User: What surface does this nanobody cover on its target, LacA from Lactococcus?

Target: MKTHKIVLTSMATLLIVSGTFLPSAKPEATTKTVSTYAGSTIMWSKNVVTFTYSGGSISKSSAIQNSGAIFPLNMSQKGIRKTQSSSSMQTYVGTYTGSGGIPTPWGNANLISQTRSLRTIIHGNGSYSGGWIN

Starting nanobody: QVKLEESGGGLVQAGRSLRLSCAASEHISDDYLLGWFRQAPGKERESVAVIIVSNGATSYADSVKGRFTISRDNAKKTLYLQMNSLKPEDTAVYYCAAVDFGPAFADSWGQGTQVTVSS

Co-folded model of the target and the binder:
Amino acid sequence: MKTHKIVLTSMATLLIVSGTFLPSAKPEATTKTVSTYAGSTIMWSKNVVTFTYSGGSISKSSAIQNSGAIFPLNMSQKGIRKTQSSSSMQTYVGTYTGSGGIPTPWGNANLISQTRSLRTIIHGNGSYSGGWIN
Amino acid sequence: QVKLEESGGGLVQAGRSLRLSCAASEHISDDYLLGWFRQAPGKERESVAVIIVSNGATSYADSVKGRFTISRDNAKKTLYLQMNSLKPEDTAVYYCAAVDFGPAFADSWGQGTQVTVSS
């Protein structure tokens, strides 16, 4: 077979390693966007994290928040930031305040509210997980 | 998660009254907001009235202010909607809902009860 040039070079090189160098072929990097959705049909919160990974490592990432609610409820976005970072794993925490109020001439008065943190963990293999942490 | 069951819907002439009830399966804590929502055919679900359990404060949609009253009986674990001076525009499926501000902003919904207002 005339594929032996490729196969023999690869086969002989792959099976016998005697301190020689081989060209390092880095795995192609993948960029992925994932969402951690939490809350209810009445009000909800979402971390949206985009990250690039290859070979078990994360080379870059970014995150945004999204949220919504049925009036007179509200879900305010209070910021999302990276709280932990290693070559193989990164953690984002988004903070959200859910509230319900009474309309007044000067705007809604918030009469019930709670602030919670939503975690997203991304991994260098492309997997992710998340949920409320408090 | 609390289970909710609505009752009291039906067919009624314009200008008349109905009272909707919503029975809760368990005690409702101070961390809850309770409400009535409605959905007319071809329209999105909208809030009608809400009540904050901890302090009893209420809020109403503009279209029902002065005609509808939300109330609750904590001992009976029941939420009410008194609907007076009904109009054909009030025709919808009415839903009871509870939002737990304690853990994770969880909500619970009843199955809905039809209200039809004829002219």
């Amino acid at each position: 077979m005339k594929t032996h040039k490729i196969v023999l070079t690869s086969m002989a090189t792959l099976l016998i390693v005697s301190g020689t160098f081989l060209p390092s072929a880095k795995p192609e990097a993948t960029t992925k966007t994932v969402s951690t959705y939490a809350g209810s049909t009445i009000m909800w919160s979402k971390n949206v994290v985009t990250f690039t990974y290859s070979g078990g490592s994360i080379s870059k990432s970014s995150a945004i928040q999204n949220s919504g609610a049925i009036f007179p409820l509200n879900m305010s976005q209070k910021g999302i930031r990276k709280t932990q970072s290693s070559s193989s794993m990164q953690t984002y925490v988004g903070t959200y305040t859910g509230s319900g109020g009474i309309p007044t001439p000067w705007g809604n008065a918030n009469l019930i509210s709670q602030t919670r943190s939503l975690r997203t963990i991304i991994h260098g293999n492309g997997s992710y997980s998340g949920g409320w942490i408090n | 998660q609390v289970k909710l069951e609505e009752s009291g819907g039906g067919l009624v002439q314009a200008g008349r009254s109905l009272r909707l009830s919503c029975a809760a399966s368990e005690h409702i804590s101070d961390d809850y907001l309770l409400g009535w929502f409605r959905q007319a055919p071809g329209k999105e679900r909208e809030s009608v009235a809400v009540i904050i359990v901890s302090n009893g404060a209420t809020s109403y949609a503009d279209s029902v202010k002065g005609r509808f009253t939300i109330s609750r009986d904590n001992a009976k674990k029941t939420l009410y909607l008194q609907m007076n001076s009904l109009k054909p525009e009030d025709t919808a499926v009415y839903y009871c809902a509870a939002v737990d501000f304690g853990p994770a902003f969880a909500d619970s919904w009843g199955q809905g009860t039809q209200v039809t207002v004829s002219s």

Model: It covers a largely hydrophobic patch of strands and loops, including the target's I42, M43, L73 and I112, with polar S40 and R116 alongside. Numbering is sequential along each chain, without an antibody scheme. All structures and binding outcomes here are computed, with no experiment behind them.

User: Should G to N at position 102 with F to W at position 105 be avoided?

Model: Not necessarily; the predicted effect is neutral, so the starting design remains the baseline, the best so far. In CDR3, N102 keeps a hydrogen bond to the target's R116. The larger W105 retains the phenylalanine's contacts and adds the target's Y96 and S40, without evident benefit.

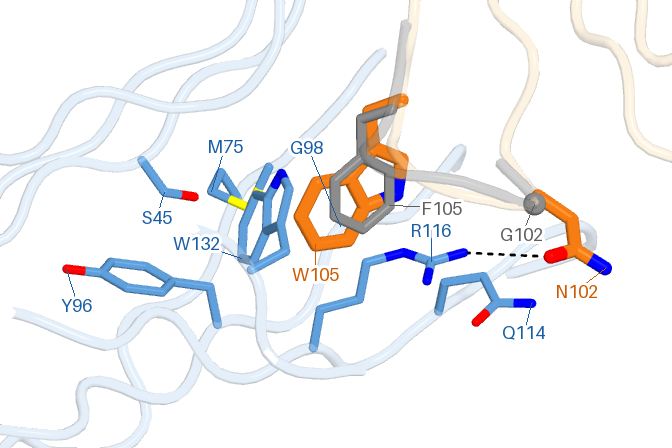
Binder positions 102 (G to N) and 105 (F to W) near the target's Y96, R116 and W132, with old side chains gray, new ones orange and target residues blue. Each close-up shows one of several predicted models, with close polar atoms joined by dashes; the discussion ignores those that don't recur across predictions.

User: With S to N at position 29 and T to A at position 58, would the binder hold more firmly?

Model: Yes, the model has it holding more firmly, and both mutations carry forward. The contacts hardly explain why: neither new residue, in CDR1 and CDR2 respectively, steadily touches the target. Packing against the target's I102 merely shifts from binder A57 to S59.

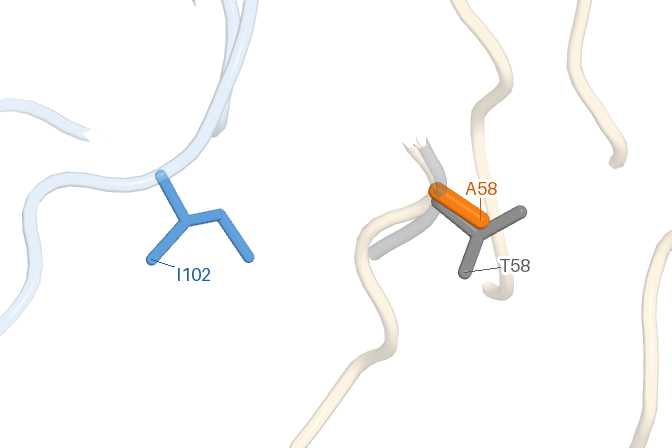
T to A at position 58, with the target's I102.

User: Is the variant with D to N at position 31, A to P at position 104 and D to Q at position 107 stronger or weaker?

Model: Stronger in prediction, and it becomes the baseline. In CDR3, the longer, uncharged Q107 keeps the hydrogen bond to the target's S40 and reaches G39 and the M43 backbone. N31 and P104 only graze the target. That reach may help, as may proline stiffening the loop, but neither is tested alone.

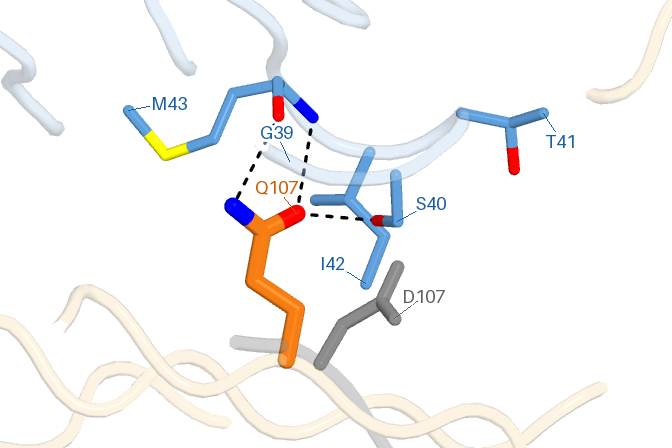
D to Q at position 107, with the target's G39 through M43.

User: Should V to A at position 50, F to A at position 101 and S to T at position 108 be avoided?

Model: As a set, yes: predicted binding drops sharply, with no reliable complex. In the baseline, CDR3's F101 nestles among the target's M43, L73, G98, S99, I112 and S113, and CDR2's V50 meets P72. Alanines probably leave gaps. Binder S108 only brushes the target's I42.

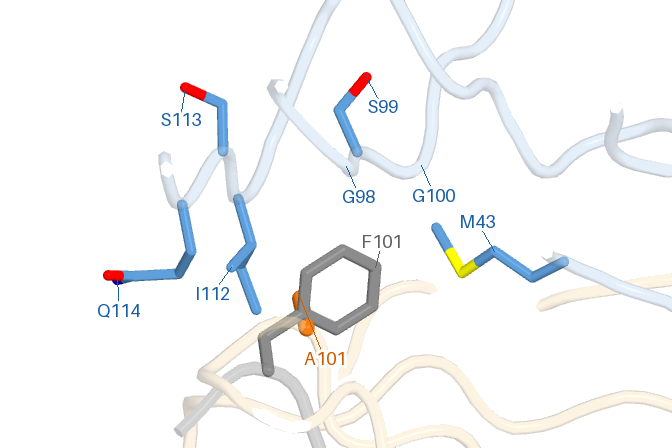
F to A at position 101, with the target's M43, G98 and I112.

User: Would F to L at position 101 and Q to H at position 107 give a firmer hold?

Model: No, a far looser one is predicted, without a dependable pose. Leucine is hydrophobic but lacks the flat ring, while histidine may miss glutamine's hydrogen bonds to the target's S40 and M43.

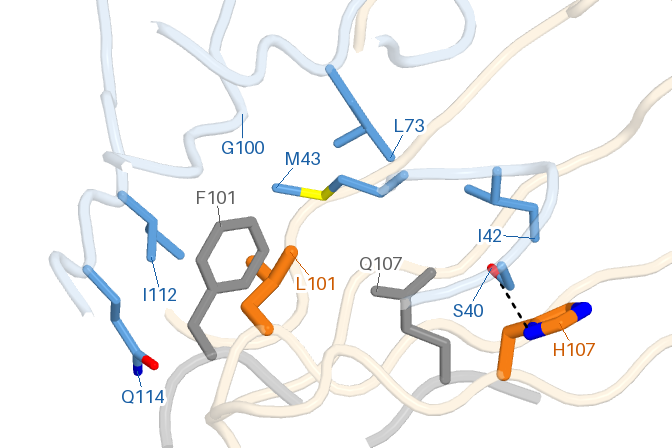
F to L at position 101 and Q to H at position 107, with the target's S40, M43 and L73.

User: Stronger or weaker: N to Y at position 55, V to N at position 99 and F to T at position 101?

Model: Much weaker in the model, which cannot place it confidently. Besides the ring, it replaces CDR2's N55, which hydrogen-bonds to the target's N110, and CDR3's V99, which rests on I42. Small polar residues probably suit these greasy CDR3 sites poorly.

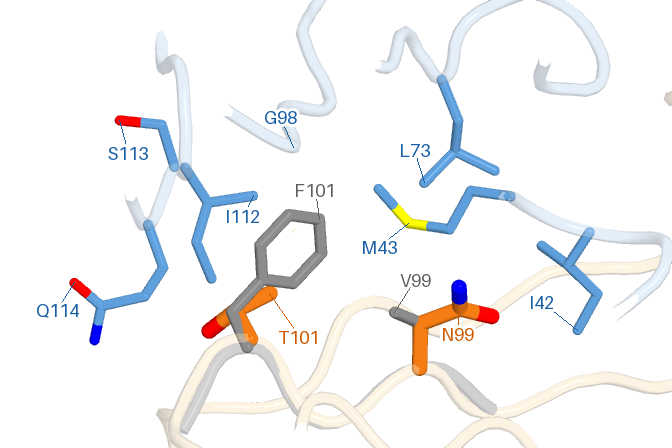
F to T at position 101 and V to N at position 99, overlaid on the baseline pose near the target's I42, M43 and L73.

User: Should P to Y at position 104 with Q to L at position 107 be avoided?

Model: Yes, computed binding falls steeply. Y104 packs more closely on the target's R116 and W132, but leucine's side chain cannot hydrogen-bond, and the bonds to S40 and M43 vanish. Extra packing apparently fails to compensate.

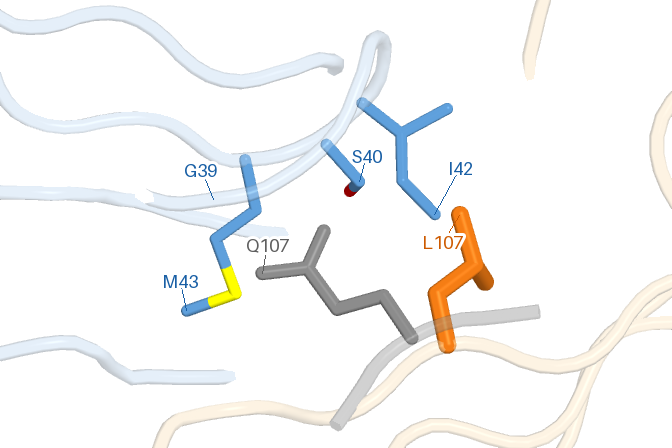
Q to L at position 107, with the target's S40, I42 and M43.

User: Would the binder grip harder with L to H at position 33, F to Y at position 101 and P to D at position 104?

Model: No, it is expected to grip far less firmly, and no trustworthy pose emerges. CDR1's L33 normally lies against the target's L73 and G100. All three mutations add polarity, plausibly unwelcome on this patch.

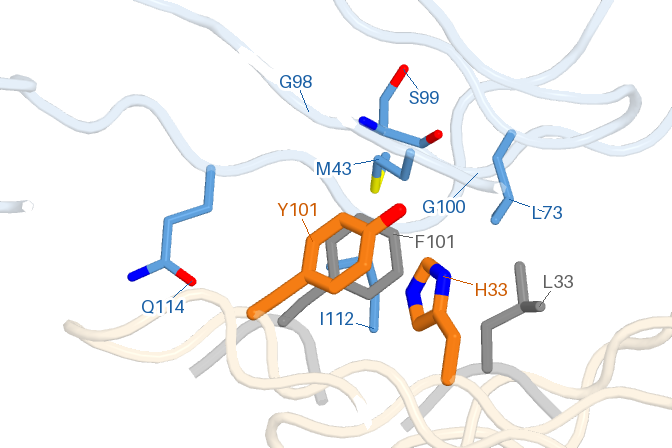
F to Y at position 101 and L to H at position 33, with the target's M43, L73 and G100.

User: Which describes I to L at position 52 with F to T at position 101, stronger or weaker?

Model: Far weaker, by prediction, with placement uncertain. CDR2's I52, which contacts the target's N110 and I112, changes only in shape, so the lost ring is the likelier cause.

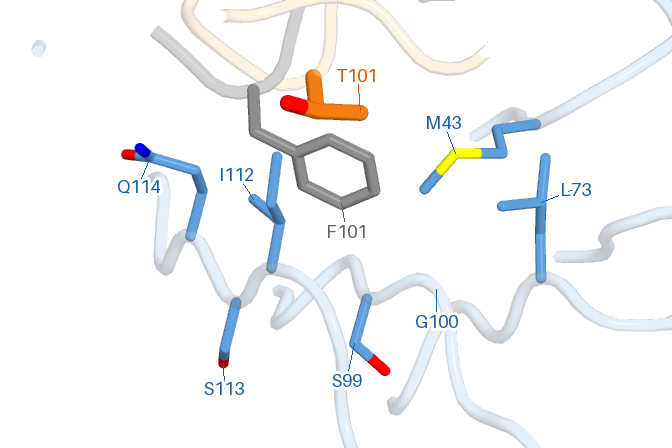
F to T at position 101, with the target's M43, L73 and I112.

User: Should L to I at position 34, I to T at position 52 and Q to D at position 107 be avoided?

Model: Yes, together they cut predicted binding heavily. The smaller T52 loses its hold on the target's N110 and I112. D107 hydrogen-bonds to T41 instead of S40 and M43, perhaps for lack of reach. CDR1's position 34 makes no lasting contact either way.

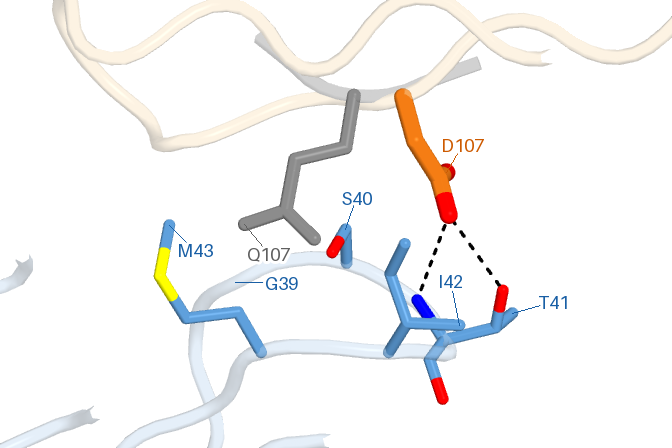
Q to D at position 107, with the target's S40, T41 and M43.

User: With P to Q at position 103 and Q to W at position 107, is the hold firmer?

Model: No, it is modelled as much looser. W107 reaches the target's A38 and still bonds to S40, but loses M43, suggesting bulk cannot replace that backbone bond. CDR3's position 103 also eases away from the target's R116.

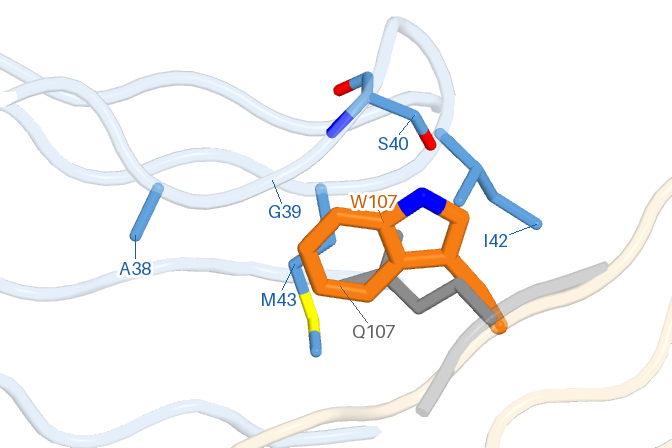
Q to W at position 107, with the target's A38, S40 and M43.

User: Stronger or weaker: L to G at position 33, N to R at position 55 and F to N at position 101?

Model: Much weaker in prediction, with no credible docking. Two hydrophobic side chains that meet the target's L73 disappear, and arginine may be too long to reproduce the bond to its N110.

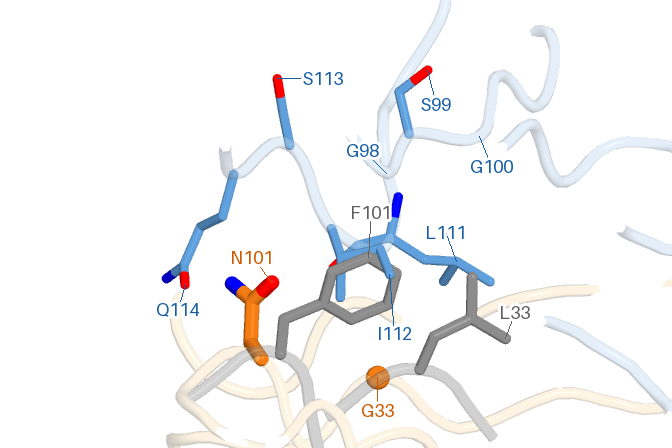
F to N at position 101 and L to G at position 33, with the target's G100 and I112.

User: Should I to N at position 52, N to P at position 55 and P to Q at position 104 be avoided?

Model: Yes, expected binding plunges. N52 trades the target's N110 and I112 for L111, and P55 forfeits the N110 hydrogen bond. Q104 gains a backbone bond to the target's W132, seemingly too little to offset CDR2's losses.

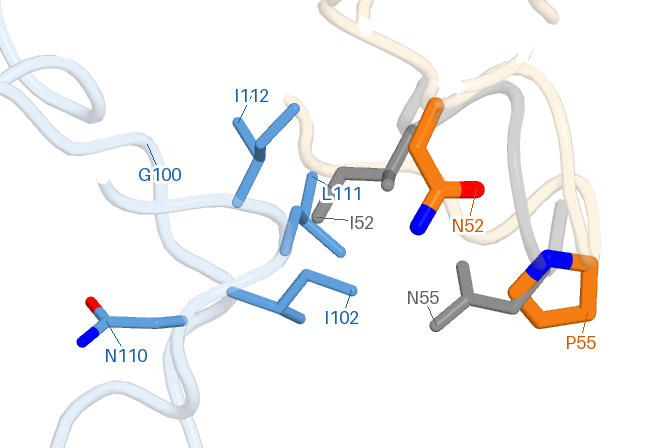
I to N at position 52 and N to P at position 55, with the target's N110, L111 and I112.

User: Would Y to I at position 32, P to A at position 103 and F to V at position 105 tighten the hold?

Model: No, they greatly loosen it in the model. V105 keeps the target's R116 but loses Q114 and W132, probably being too small to span them. A103 only skims the target, as does CDR1's position 32 before and after.

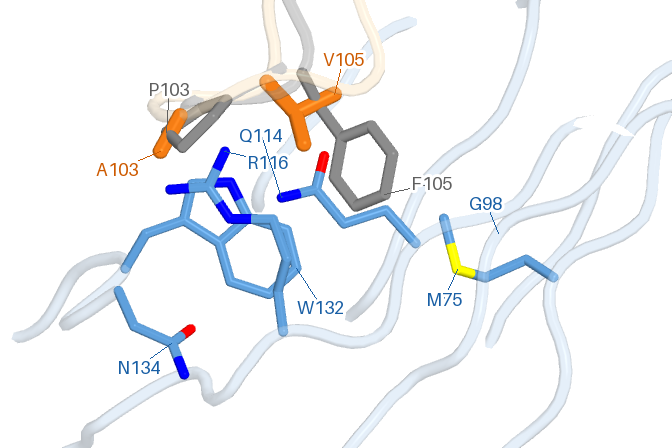
F to V at position 105 and P to A at position 103, with the target's Q114, R116 and W132.

User: Is D to I at position 30 with F to Y at position 101 stronger or weaker?

Model: Weaker, as computed. Y101 occupies the same site and hydrogen-bonds to the target's S99 backbone, but loses L73, so the hydroxyl may shift the ring. CDR1's position 30 also loses a faint contact with the target's I112.

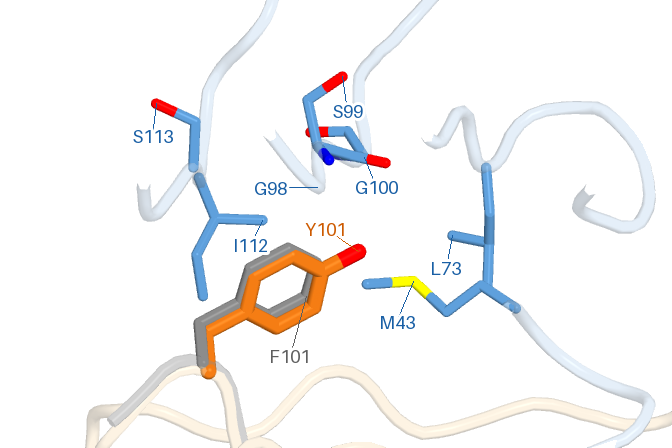
F to Y at position 101, with the target's L73, S99 and I112.

User: Should N to D at position 55 with S to D at position 108 be avoided?

Model: Yes, predicted binding drops. D55 loses the bond to the target's N110, possibly because aspartate lacks asparagine's hydrogen-donating amide. CDR3's D108 puts a charge near the target's hydrophobic I42.

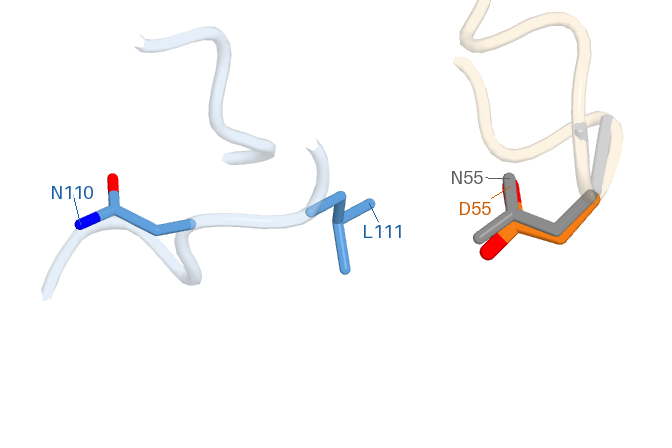
N to D at position 55, with the target's N110 and L111.

User: Does the binder hold more firmly with A to W at position 58, V to L at position 99 and F to T at position 101?

Model: No, far less firmly in prediction, and its position is unresolved. The ring is missing again, though added bulk beside the target's I102 and I42 could contribute.

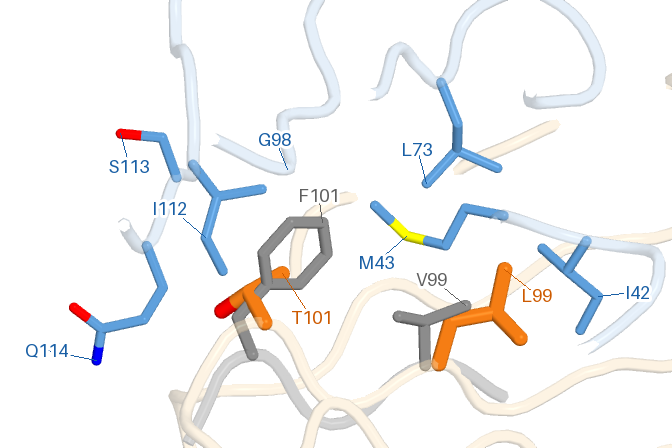
F to T at position 101 and V to L at position 99, overlaid on the baseline pose near the target's I42, M43 and I112.

User: Stronger or weaker: S to P at position 59, G to A at position 102 and P to S at position 103?

Model: Stronger by prediction, and all three are kept. Where serine met only the target's I102, CDR2's P59 also reaches F71 and P72, plausibly a good match for its nonpolar ring. A102 makes a backbone bond to the target's R116, while S103 lets go of it. Their separate contributions are unknown.

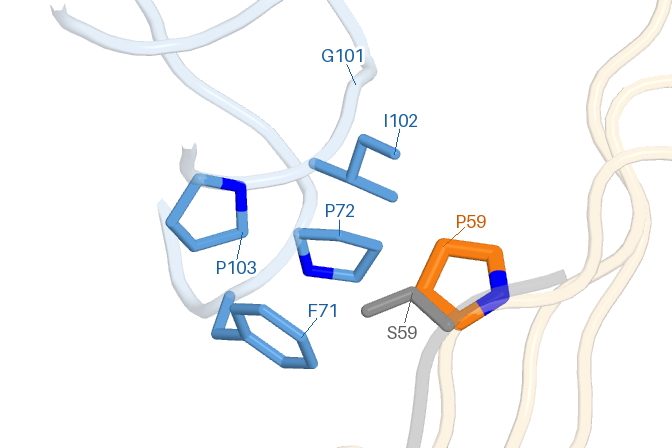
S to P at position 59, with the target's F71, P72 and I102.

User: Which design comes out best?

Model: That last variant, with a confidently modelled interface and far better predicted binding than the start: QVKLEESGGGLVQAGRSLRLSCAASEHINDNYLLGWFRQAPGKERESVAVIIVSNGAAPYADSVKGRFTISRDNAKKTLYLQMNSLKPEDTAVYYCAAVDFASPFAQSWGQGTQVTVSS

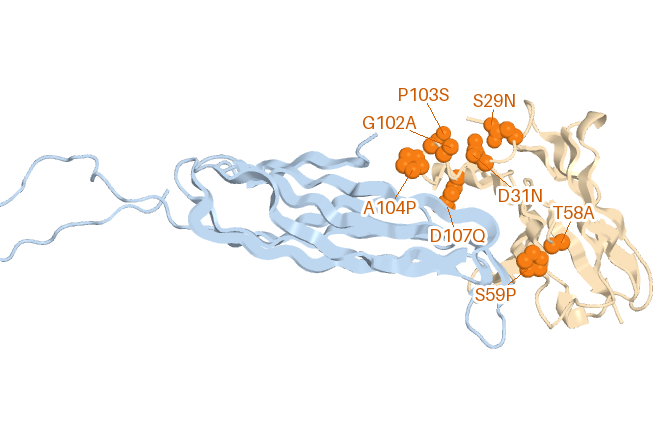
The final complex, target pale blue and binder pale orange, with side chains that differ from the start as orange spheres.

User: What does this target want from a binder?

Model: The predictions favor phenylalanine at binder position 101, among the target's M43, L73 and I112, and a large aromatic at 105, against Q114, R116 and W132. They favor glutamine at 107, bonding to the target's S40 and M43, and a backbone bond from 102 to R116.

Around these, the favored binder has hydrophobic L33, V50, I52 and P59, keeps N55 and P104, and covers the target's I42 with framework residues F37 and W109. The predictions argue against replacing F101, shrinking 105, making 33 or 52 polar, or giving up glutamine's reach at 107. Because mutations come in groups, each preference is an inference.